The target is a GNAT family acetyltransferase from Actinocorallia herbida, or possibly one domain of it. The site considered here spans two helical stretches, short pieces of strand and several loops.

Target sequence: MCDGAMTHDALIIRSATEQDIPAIIELIDRRAAWLRTMGTDQWARPWPDEEGRALRIREGLKCGKTFVVAGDDGALVATVSITRRRNPSLWKDDPADAVYLHRLVVDRTVAGRKLGGHLIHWAGAAYLGAQRIRIDVWSDNPGLHAYYRDIHFDFVETDASGAPVPALAKEEWPSGVLLEKVVEPYLTTWPESVHFTPVGDDLLSELGWRTR

The starting design is a 72-residue minibinder: MEKYTKKERAEYFFVMFVKEIAYSIKERGKSSEENKEFFKKIVEKIKERYKNYVSPDFADKAVAIIEKILSQ

Predicted starting complex, target first:
Amino acid sequence: MCDGAMTHDALIIRSATEQDIPAIIELIDRRAAWLRTMGTDQWARPWPDEEGRALRIREGLKCGKTFVVAGDDGALVATVSITRRRNPSLWKDDPADAVYLHRLVVDRTVAGRKLGGHLIHWAGAAYLGAQRIRIDVWSDNPGLHAYYRDIHFDFVETDASGAPVPALAKEEWPSGVLLEKVVEPYLTTWPESVHFTPVGDDLLSELGWRTR
Amino acid sequence: MEKYTKKERAEYFFVMFVKEIAYSIKERGKSSEENKEFFKKIVEKIKERYKNYVSPDFADKAVAIIEKILSQ
């Protein structure tokens, strides 16, 4: 009998609130510290600074959807944000069926359990009807490029050797490598090993949800 | 153990996703006609994904109420 109570059986996905911002920043900072040991400058410093980073996270809460995954003790182990709005400096087209992922972070304590893929699936399902999941990633992080390729994202532009071509010079935007995944019929359900906590809603009450 | 059945979870996700889709569509700034056309297309895909757990009656009622967001 495995001890699932201390691992994924206790993970809870929920929408983030402004009160989660400090914990989200801590999660990003832990990931950044780890990335520095890997020789990349991704998130080496808050961009454009600490206040600007916090503002961008807060805007993600207001203008899109931000989800967190918490363990039994309430500690955050993962986060992702998703929006309908593109950065027009990066993305030349604006298809109605595209959604954009931001700040996908999965803590190393739960790494290797495909939680990142589950979060991408969840985020895509939050904007159902999306057929294109788009992300811009750090140009100087080939491991991250390989990660997204392994989960079936394609580079938007490559050179003759197949290497990705950034949409913007690194001096303008360091996260300029664009990838896109065409969403095939993915299940919209969350794995049984992760529970959810619904938020009350007047519409659900009007529809008789959980009543007769 | 689980607080919610698969049917209850599917109904919750259907309502919340369709509602968020309507708000997202409205925020793109397209005409009301374009927004309604896009909404109808997306909703049919969502209804198909959920058909085993979300009854047509529940889905249609929810969609009708939510569609009003696009007319504001």

Every structure and binding outcome here comes from computation, not experiment. Each round makes swaps in the binder and compares the result with the parent, the best design so far. Because swaps arrive together, an outcome belongs to the whole set.

Round 1 makes Y4G and V15I. With these in place, predicted binding is weaker than for the parent. Glycine removes a ring from the binder's opening loop, and isoleucine enlarges a side chain in helix 1. Neither parent nor variant settles reliably on the target, so contacts cannot explain the loss.

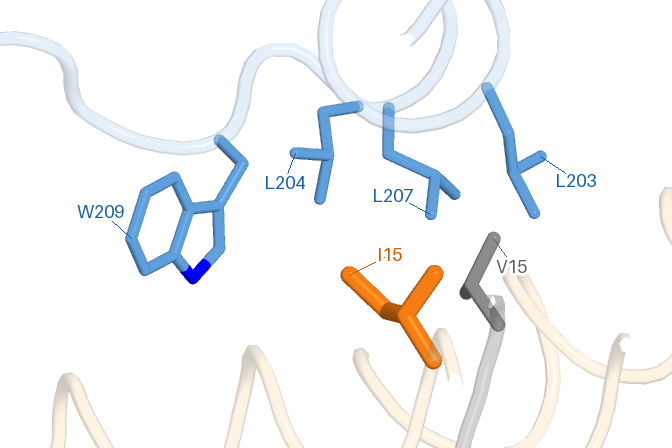
V15I is shown near target Leu203, Leu204, Leu207 and Trp209, with the old side chain gray, the new one orange and target residues blue. Here and below, any dashes link polar atoms that lie close in one sampled model; the discussion ignores those that don't recur across predictions.

Round 2 makes E11I, Y12F and E20L, and this variant is predicted to bind worse. All three make helix 1 greasier, removing two negative charges and a hydroxyl. The placement remains uncertain, so no particular contact can be blamed.

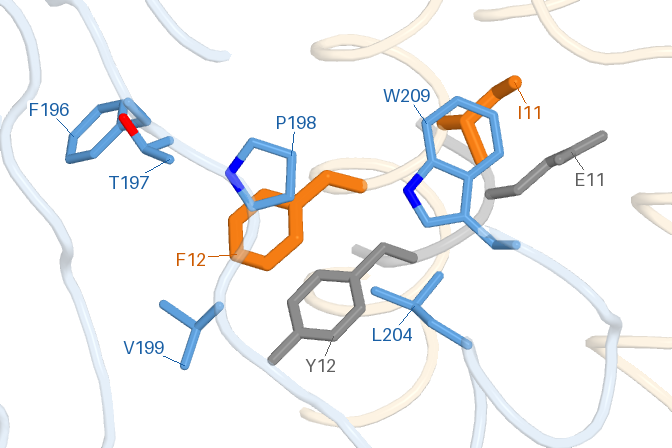
Y12F and E11I are shown with target Phe196, Pro198, Val199, Leu204 and Trp209.

Round 3 makes R9P and E27D. According to the structural model, the pair decreases binding. Proline lacks a backbone NH and aspartate favors helices less than glutamate does, so helix 1 may suffer, though there is still no dependable pose to check.

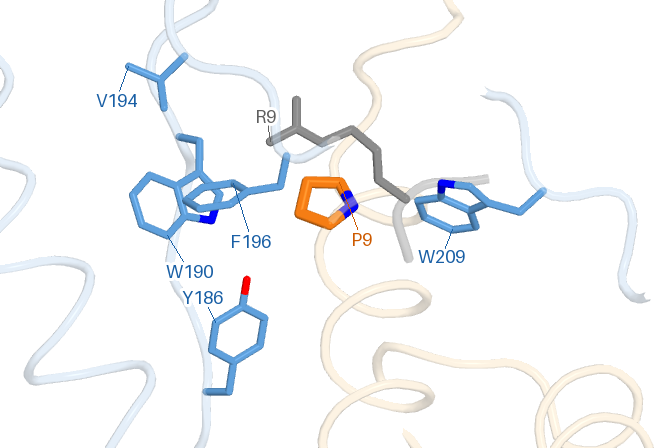
R9P is shown with target Trp190, Val194 and Phe196.

Round 4 makes F17G and K61R. What they do to predicted binding is improve it greatly. A confident pose now appears, with binder Gly17, in helix 1, just grazing the target from Ala126 to Gly129. A phenylalanine may simply have no room there, whereas glycine lets the helix lie close. In helix 3, the new Arg61 rests against target Leu207. Either swap could contribute, and both pass into the new parent.

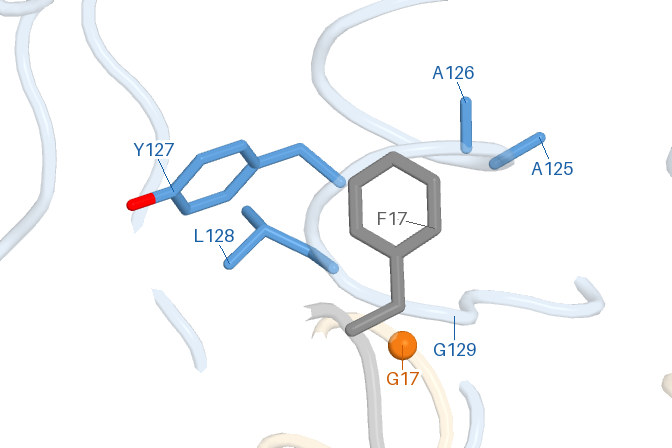
F17G is shown beside the target stretch from Ala125 to Gly129.

Round 5 makes M1S, R49N and Y50F. Following these swaps, the binder is expected to bind much less tightly. In helix 2, binder Arg49 hydrogen-bonds to target Gln131 and the backbone of Ala125 and Ala130; the shorter asparagine only leans on target Tyr186. Serine gives up the packing of binder Met1 on target Ile12 and His195. Position 50 trades a light touch for packing on target Leu128 and Thr188, which apparently cannot make up for the lost anchors.

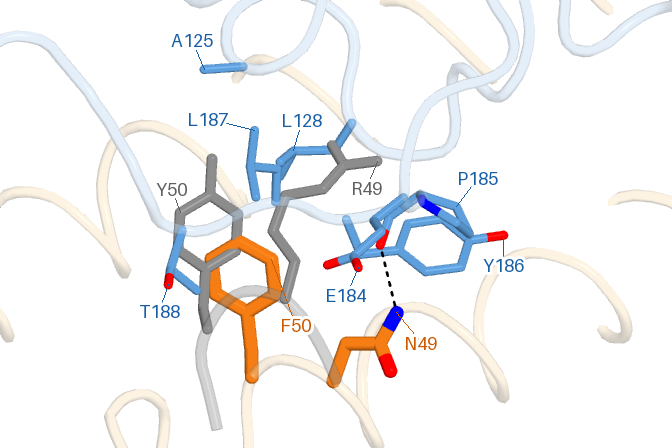
R49N and Y50F are shown with target Ala125, Leu128, Tyr186 and Thr188.

Round 6 makes E20S, R28K and L70I. With these in place, modelled binding is stronger than for the parent. Binder Glu20 only packs on target Leu128, while serine keeps that contact and hydrogen-bonds to the Leu128 backbone and to target Arg84. Binder Ser24 also gains a bond to Arg84. At the far end of helix 1, Lys28 keeps the salt bridge to target Asp94 and, despite fewer backbone bonds, avoids the old arginine's closeness to positively charged target Arg85. Position 70 has no lasting contact either way. Better polar matching plausibly explains the gain, and all three swaps carry forward.

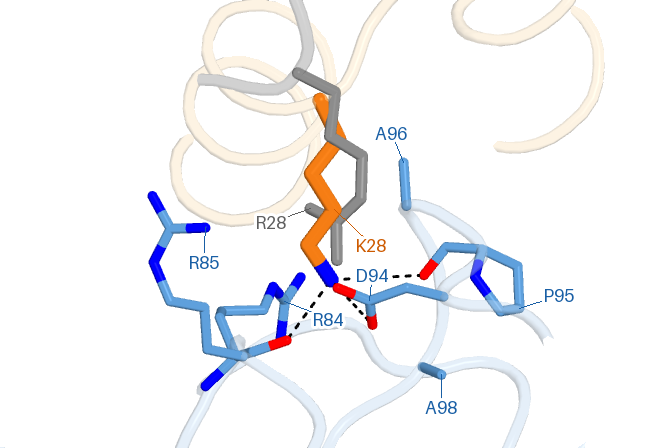
R28K is shown with target Arg84, Arg85, Asp94, Pro95 and Ala96.

Round 7 makes M16Y and S24F, and this variant is predicted to bind far worse. Flexible Met16 in the binder reaches target Tyr127, Asp201 and Leu204, but tyrosine keeps only Tyr127. Phenylalanine at 24 cannot make serine's hydrogen bonds to target Arg84 and the Ala96 backbone. Neighboring binder residues lose packing too, suggesting that the rings displace helix 1.

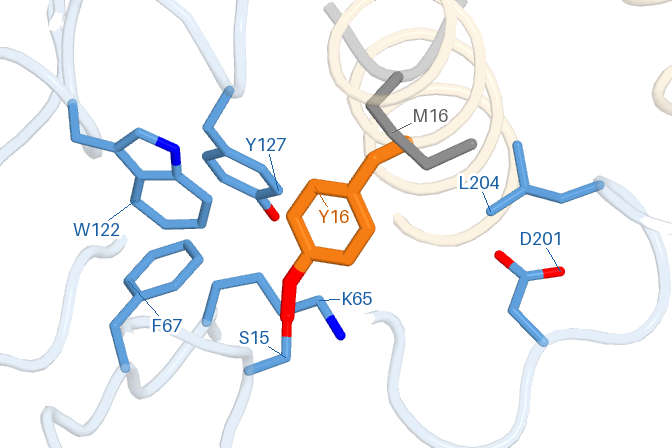
M16Y is shown with target Trp122, Tyr127, Asp201 and Leu204.

Round 8 makes R9M, V15A and I25N. According to the model, these sharply decrease binding. Methionine covers target Trp190 and Phe196 as arginine does. Alanine, smaller than valine, keeps target Leu203 but loses Leu204, and asparagine drops a faint touch on target Ala96. Binder Ser20 also parts from target Leu128. A looser seat for helix 1 is plausible, though these modest changes hardly explain so large a fall.

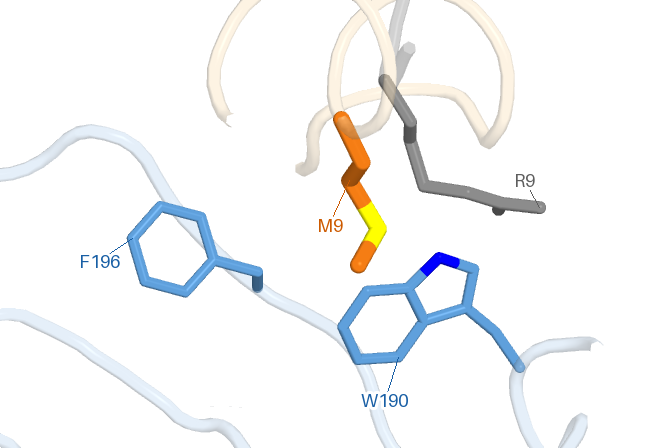
R9M is shown against target Trp190 and Phe196.

Round 9 makes F13S, E27Q and K28N. Their effect on predicted binding is to reduce it greatly, and the pose becomes unreliable. In the parent, binder Phe13 nestles among target Trp122, Ala126, Tyr127, Trp190 and Phe196, a largely aromatic cluster that serine is too small and polar to fill. The other swaps remove the charges that pair with target Arg85 and Asp94. Hydrophobic and electrostatic anchors go together, so we cannot tell which matters more.

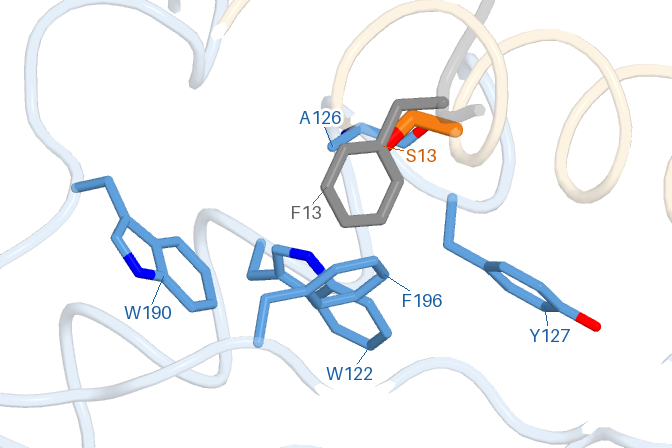
F13S is shown among target Trp122, Ala126, Tyr127, Trp190 and Phe196.

Round 10 makes S31D and Y53L. Following these swaps, the binder is expected to bind about as tightly as the parent, which stays in place. Both positions lie in binder loops and make no persistent target contact before or after. The hydrogen bond from binder Ser24 to target Arg84 disappears, suggesting that this bond alone is dispensable.

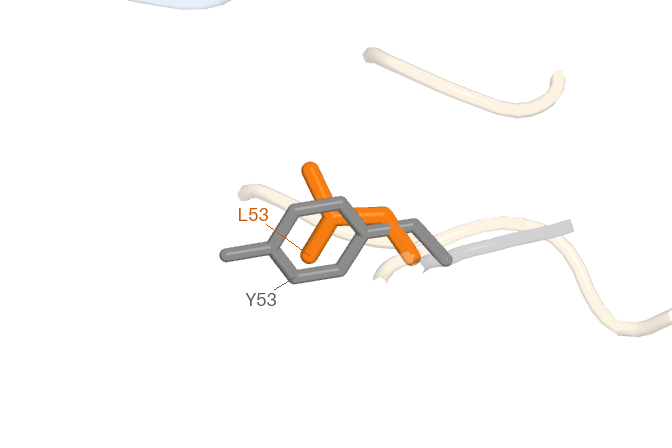
Y53L is shown, with no target residue near enough to draw.

Round 11 makes V15F, S20Q and F58M. With these in place, computed binding is much weaker than for the parent. Phenylalanine at 15 adds target Leu207 to valine's contacts with Leu203 and Leu204, and methionine at 58 still meets Leu207. Glutamine at 20, however, loses serine's hydrogen bonds to target Arg84 and the Leu128 backbone. Binder Met16 leaves target Leu204, and binder Glu8 stops packing on target Trp209. Extra bulk may gain a contact locally while shifting the rest of the helix.

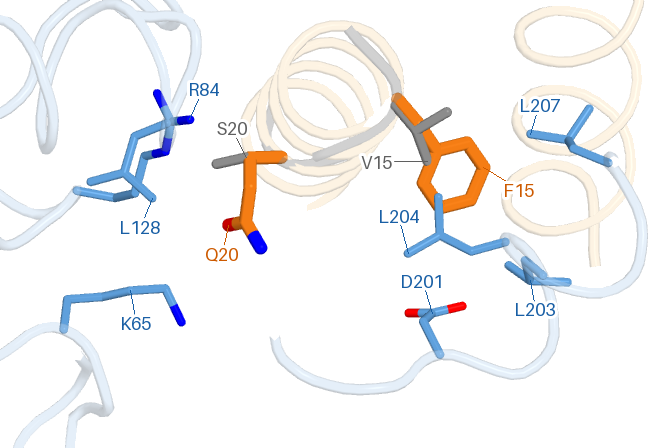
V15F and S20Q are shown with target Arg84, Leu128, Leu203, Leu204 and Leu207.

Round 12 makes K28R, Y50F and I65L, and this variant is predicted to bind worse. The restored arginine keeps the salt bridge to target Asp94 and bonds to its backbone, but packs less widely than lysine. Phenylalanine at 50 packs on target Ala126 and Leu187, while leucine at 65 meets target Leu203, Glu206 and Leu207 just as isoleucine does. Binder Gly17 even gains a backbone hydrogen bond to target Tyr127. The contacts offer no clear reason for the decline.

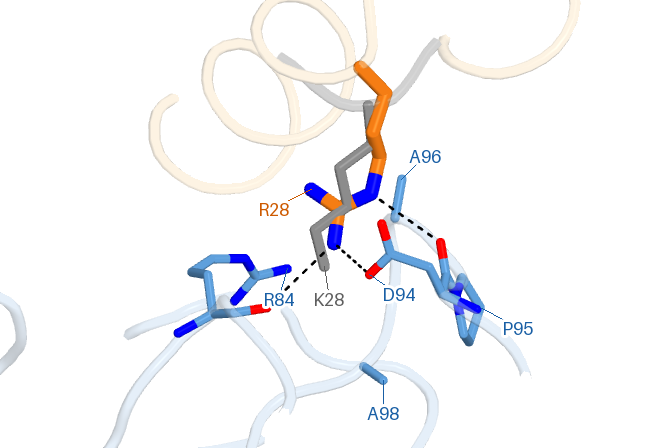
K28R is shown with target Arg84, Asp94, Pro95 and Ala96.

Round 13 makes Y12Q, E27Q and Y50K. According to the model, these greatly decrease binding and leave no trustworthy pose. The parent's Tyr12 lies against target Tyr127, Phe196, Pro198, Leu204 and Trp209 and hydrogen-bonds to the Val199 backbone. Glutamine can form hydrogen bonds but cannot supply that broad ring, a likely cost. The salt bridge from binder Glu27 to target Arg85 is also forfeited, and a charge arrives at the barely engaged position 50.

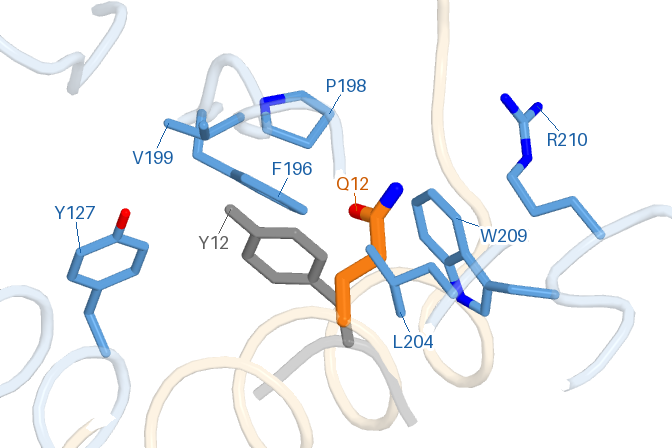
Y12Q is laid onto the parent's pose, with target Tyr127, Phe196, Pro198, Val199, Leu204 and Trp209.

Round 14 makes M16N and I21W. What they do to predicted binding is reduce it substantially. Asparagine hydrogen-bonds to target Tyr127 but loses methionine's packing on Asp201 and Leu204. Isoleucine at 21 sits on target Asp97 and Gly129; tryptophan spreads over Arg84, Ala96 and Asp97 and bonds to the Leu128 backbone, while binder Ser20 loses its hold on that residue. The new contacts seem to come at the expense of better ones.

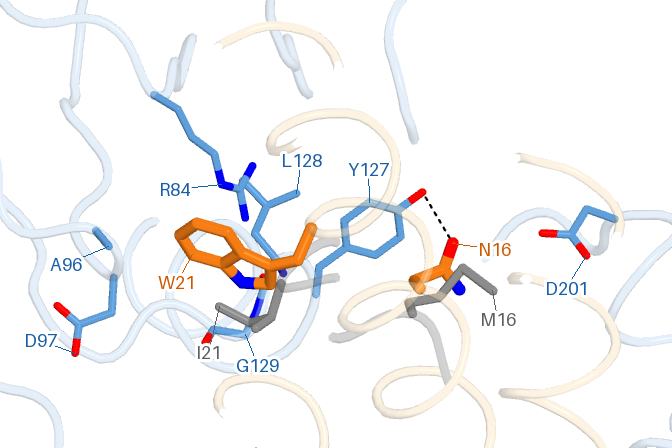
I21W and M16N are shown with target Arg84, Ala96, Asp97, Tyr127, Leu128 and Asp201.

Round 15 makes Y12D, M16A and I42R. Following these swaps, the binder is expected to bind far less tightly, and its placement is no longer confident. Aspartate puts a charge where binder Tyr12 meets a hydrophobic patch, and alanine removes most of Met16's reach. In helix 2, a long, charged arginine replaces the isoleucine that packs on target Asp97 and Gln131. Lost hydrophobic packing is a reasonable explanation.

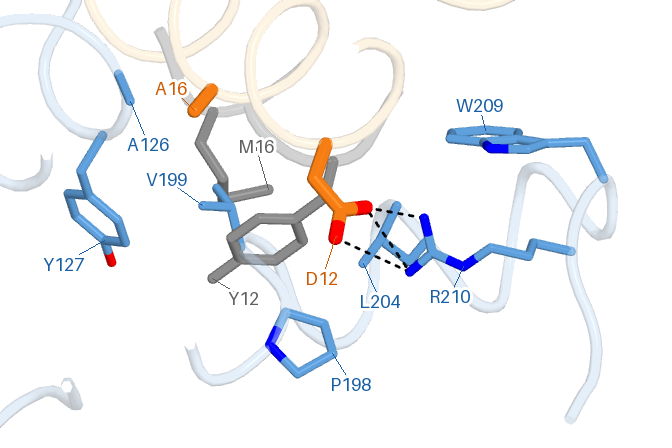
Y12D and M16A are shown with target Tyr127, Pro198, Val199, Leu204 and Trp209.

The best design overall comes from round 6 and carries F17G, E20S, R28K, K61R and L70I. It has a confidently modelled interface and is predicted to bind far better than the start.

Final sequence: MEKYTKKERAEYFFVMGVKSIAYSIKEKGKSSEENKEFFKKIVEKIKERYKNYVSPDFADRAVAIIEKIISQ

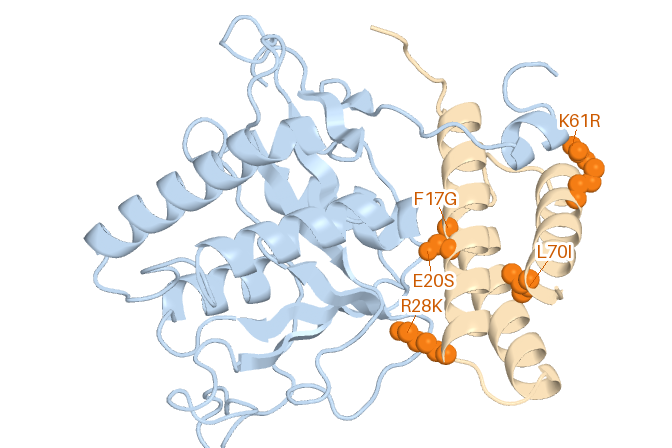
The whole final complex is shown with the target pale blue, the binder pale orange and the side chains that differ from the start as orange spheres.

For this target, the predictions favor a binder whose first helix carries most of the interface, although no swap is tested alone. That helix offers aromatic rings at 12 and 13 to the patch around target Tyr127 and Phe196, with a medium-sized valine at 15 and a flexible methionine at 16 toward target Leu204. It then stays slim, with glycine at 17 and serines at 20 and 24, where it passes target Leu128, Arg84 and Ala96. It ends with glutamate at 27 for target Arg85 and lysine at 28 for target Asp94. Binder Arg49 adds hydrogen bonding to the target backbone, and binder Phe58, Arg61 and Ile65 cover target Leu207.

The predictions argue against small or polar replacements at binder positions 12, 13 and 16, against added bulk at 15, 16, 17, 20, 21 and 24, and against giving up the charges at 27, 28 and 49. Loop positions 31 and 53 appear tolerant.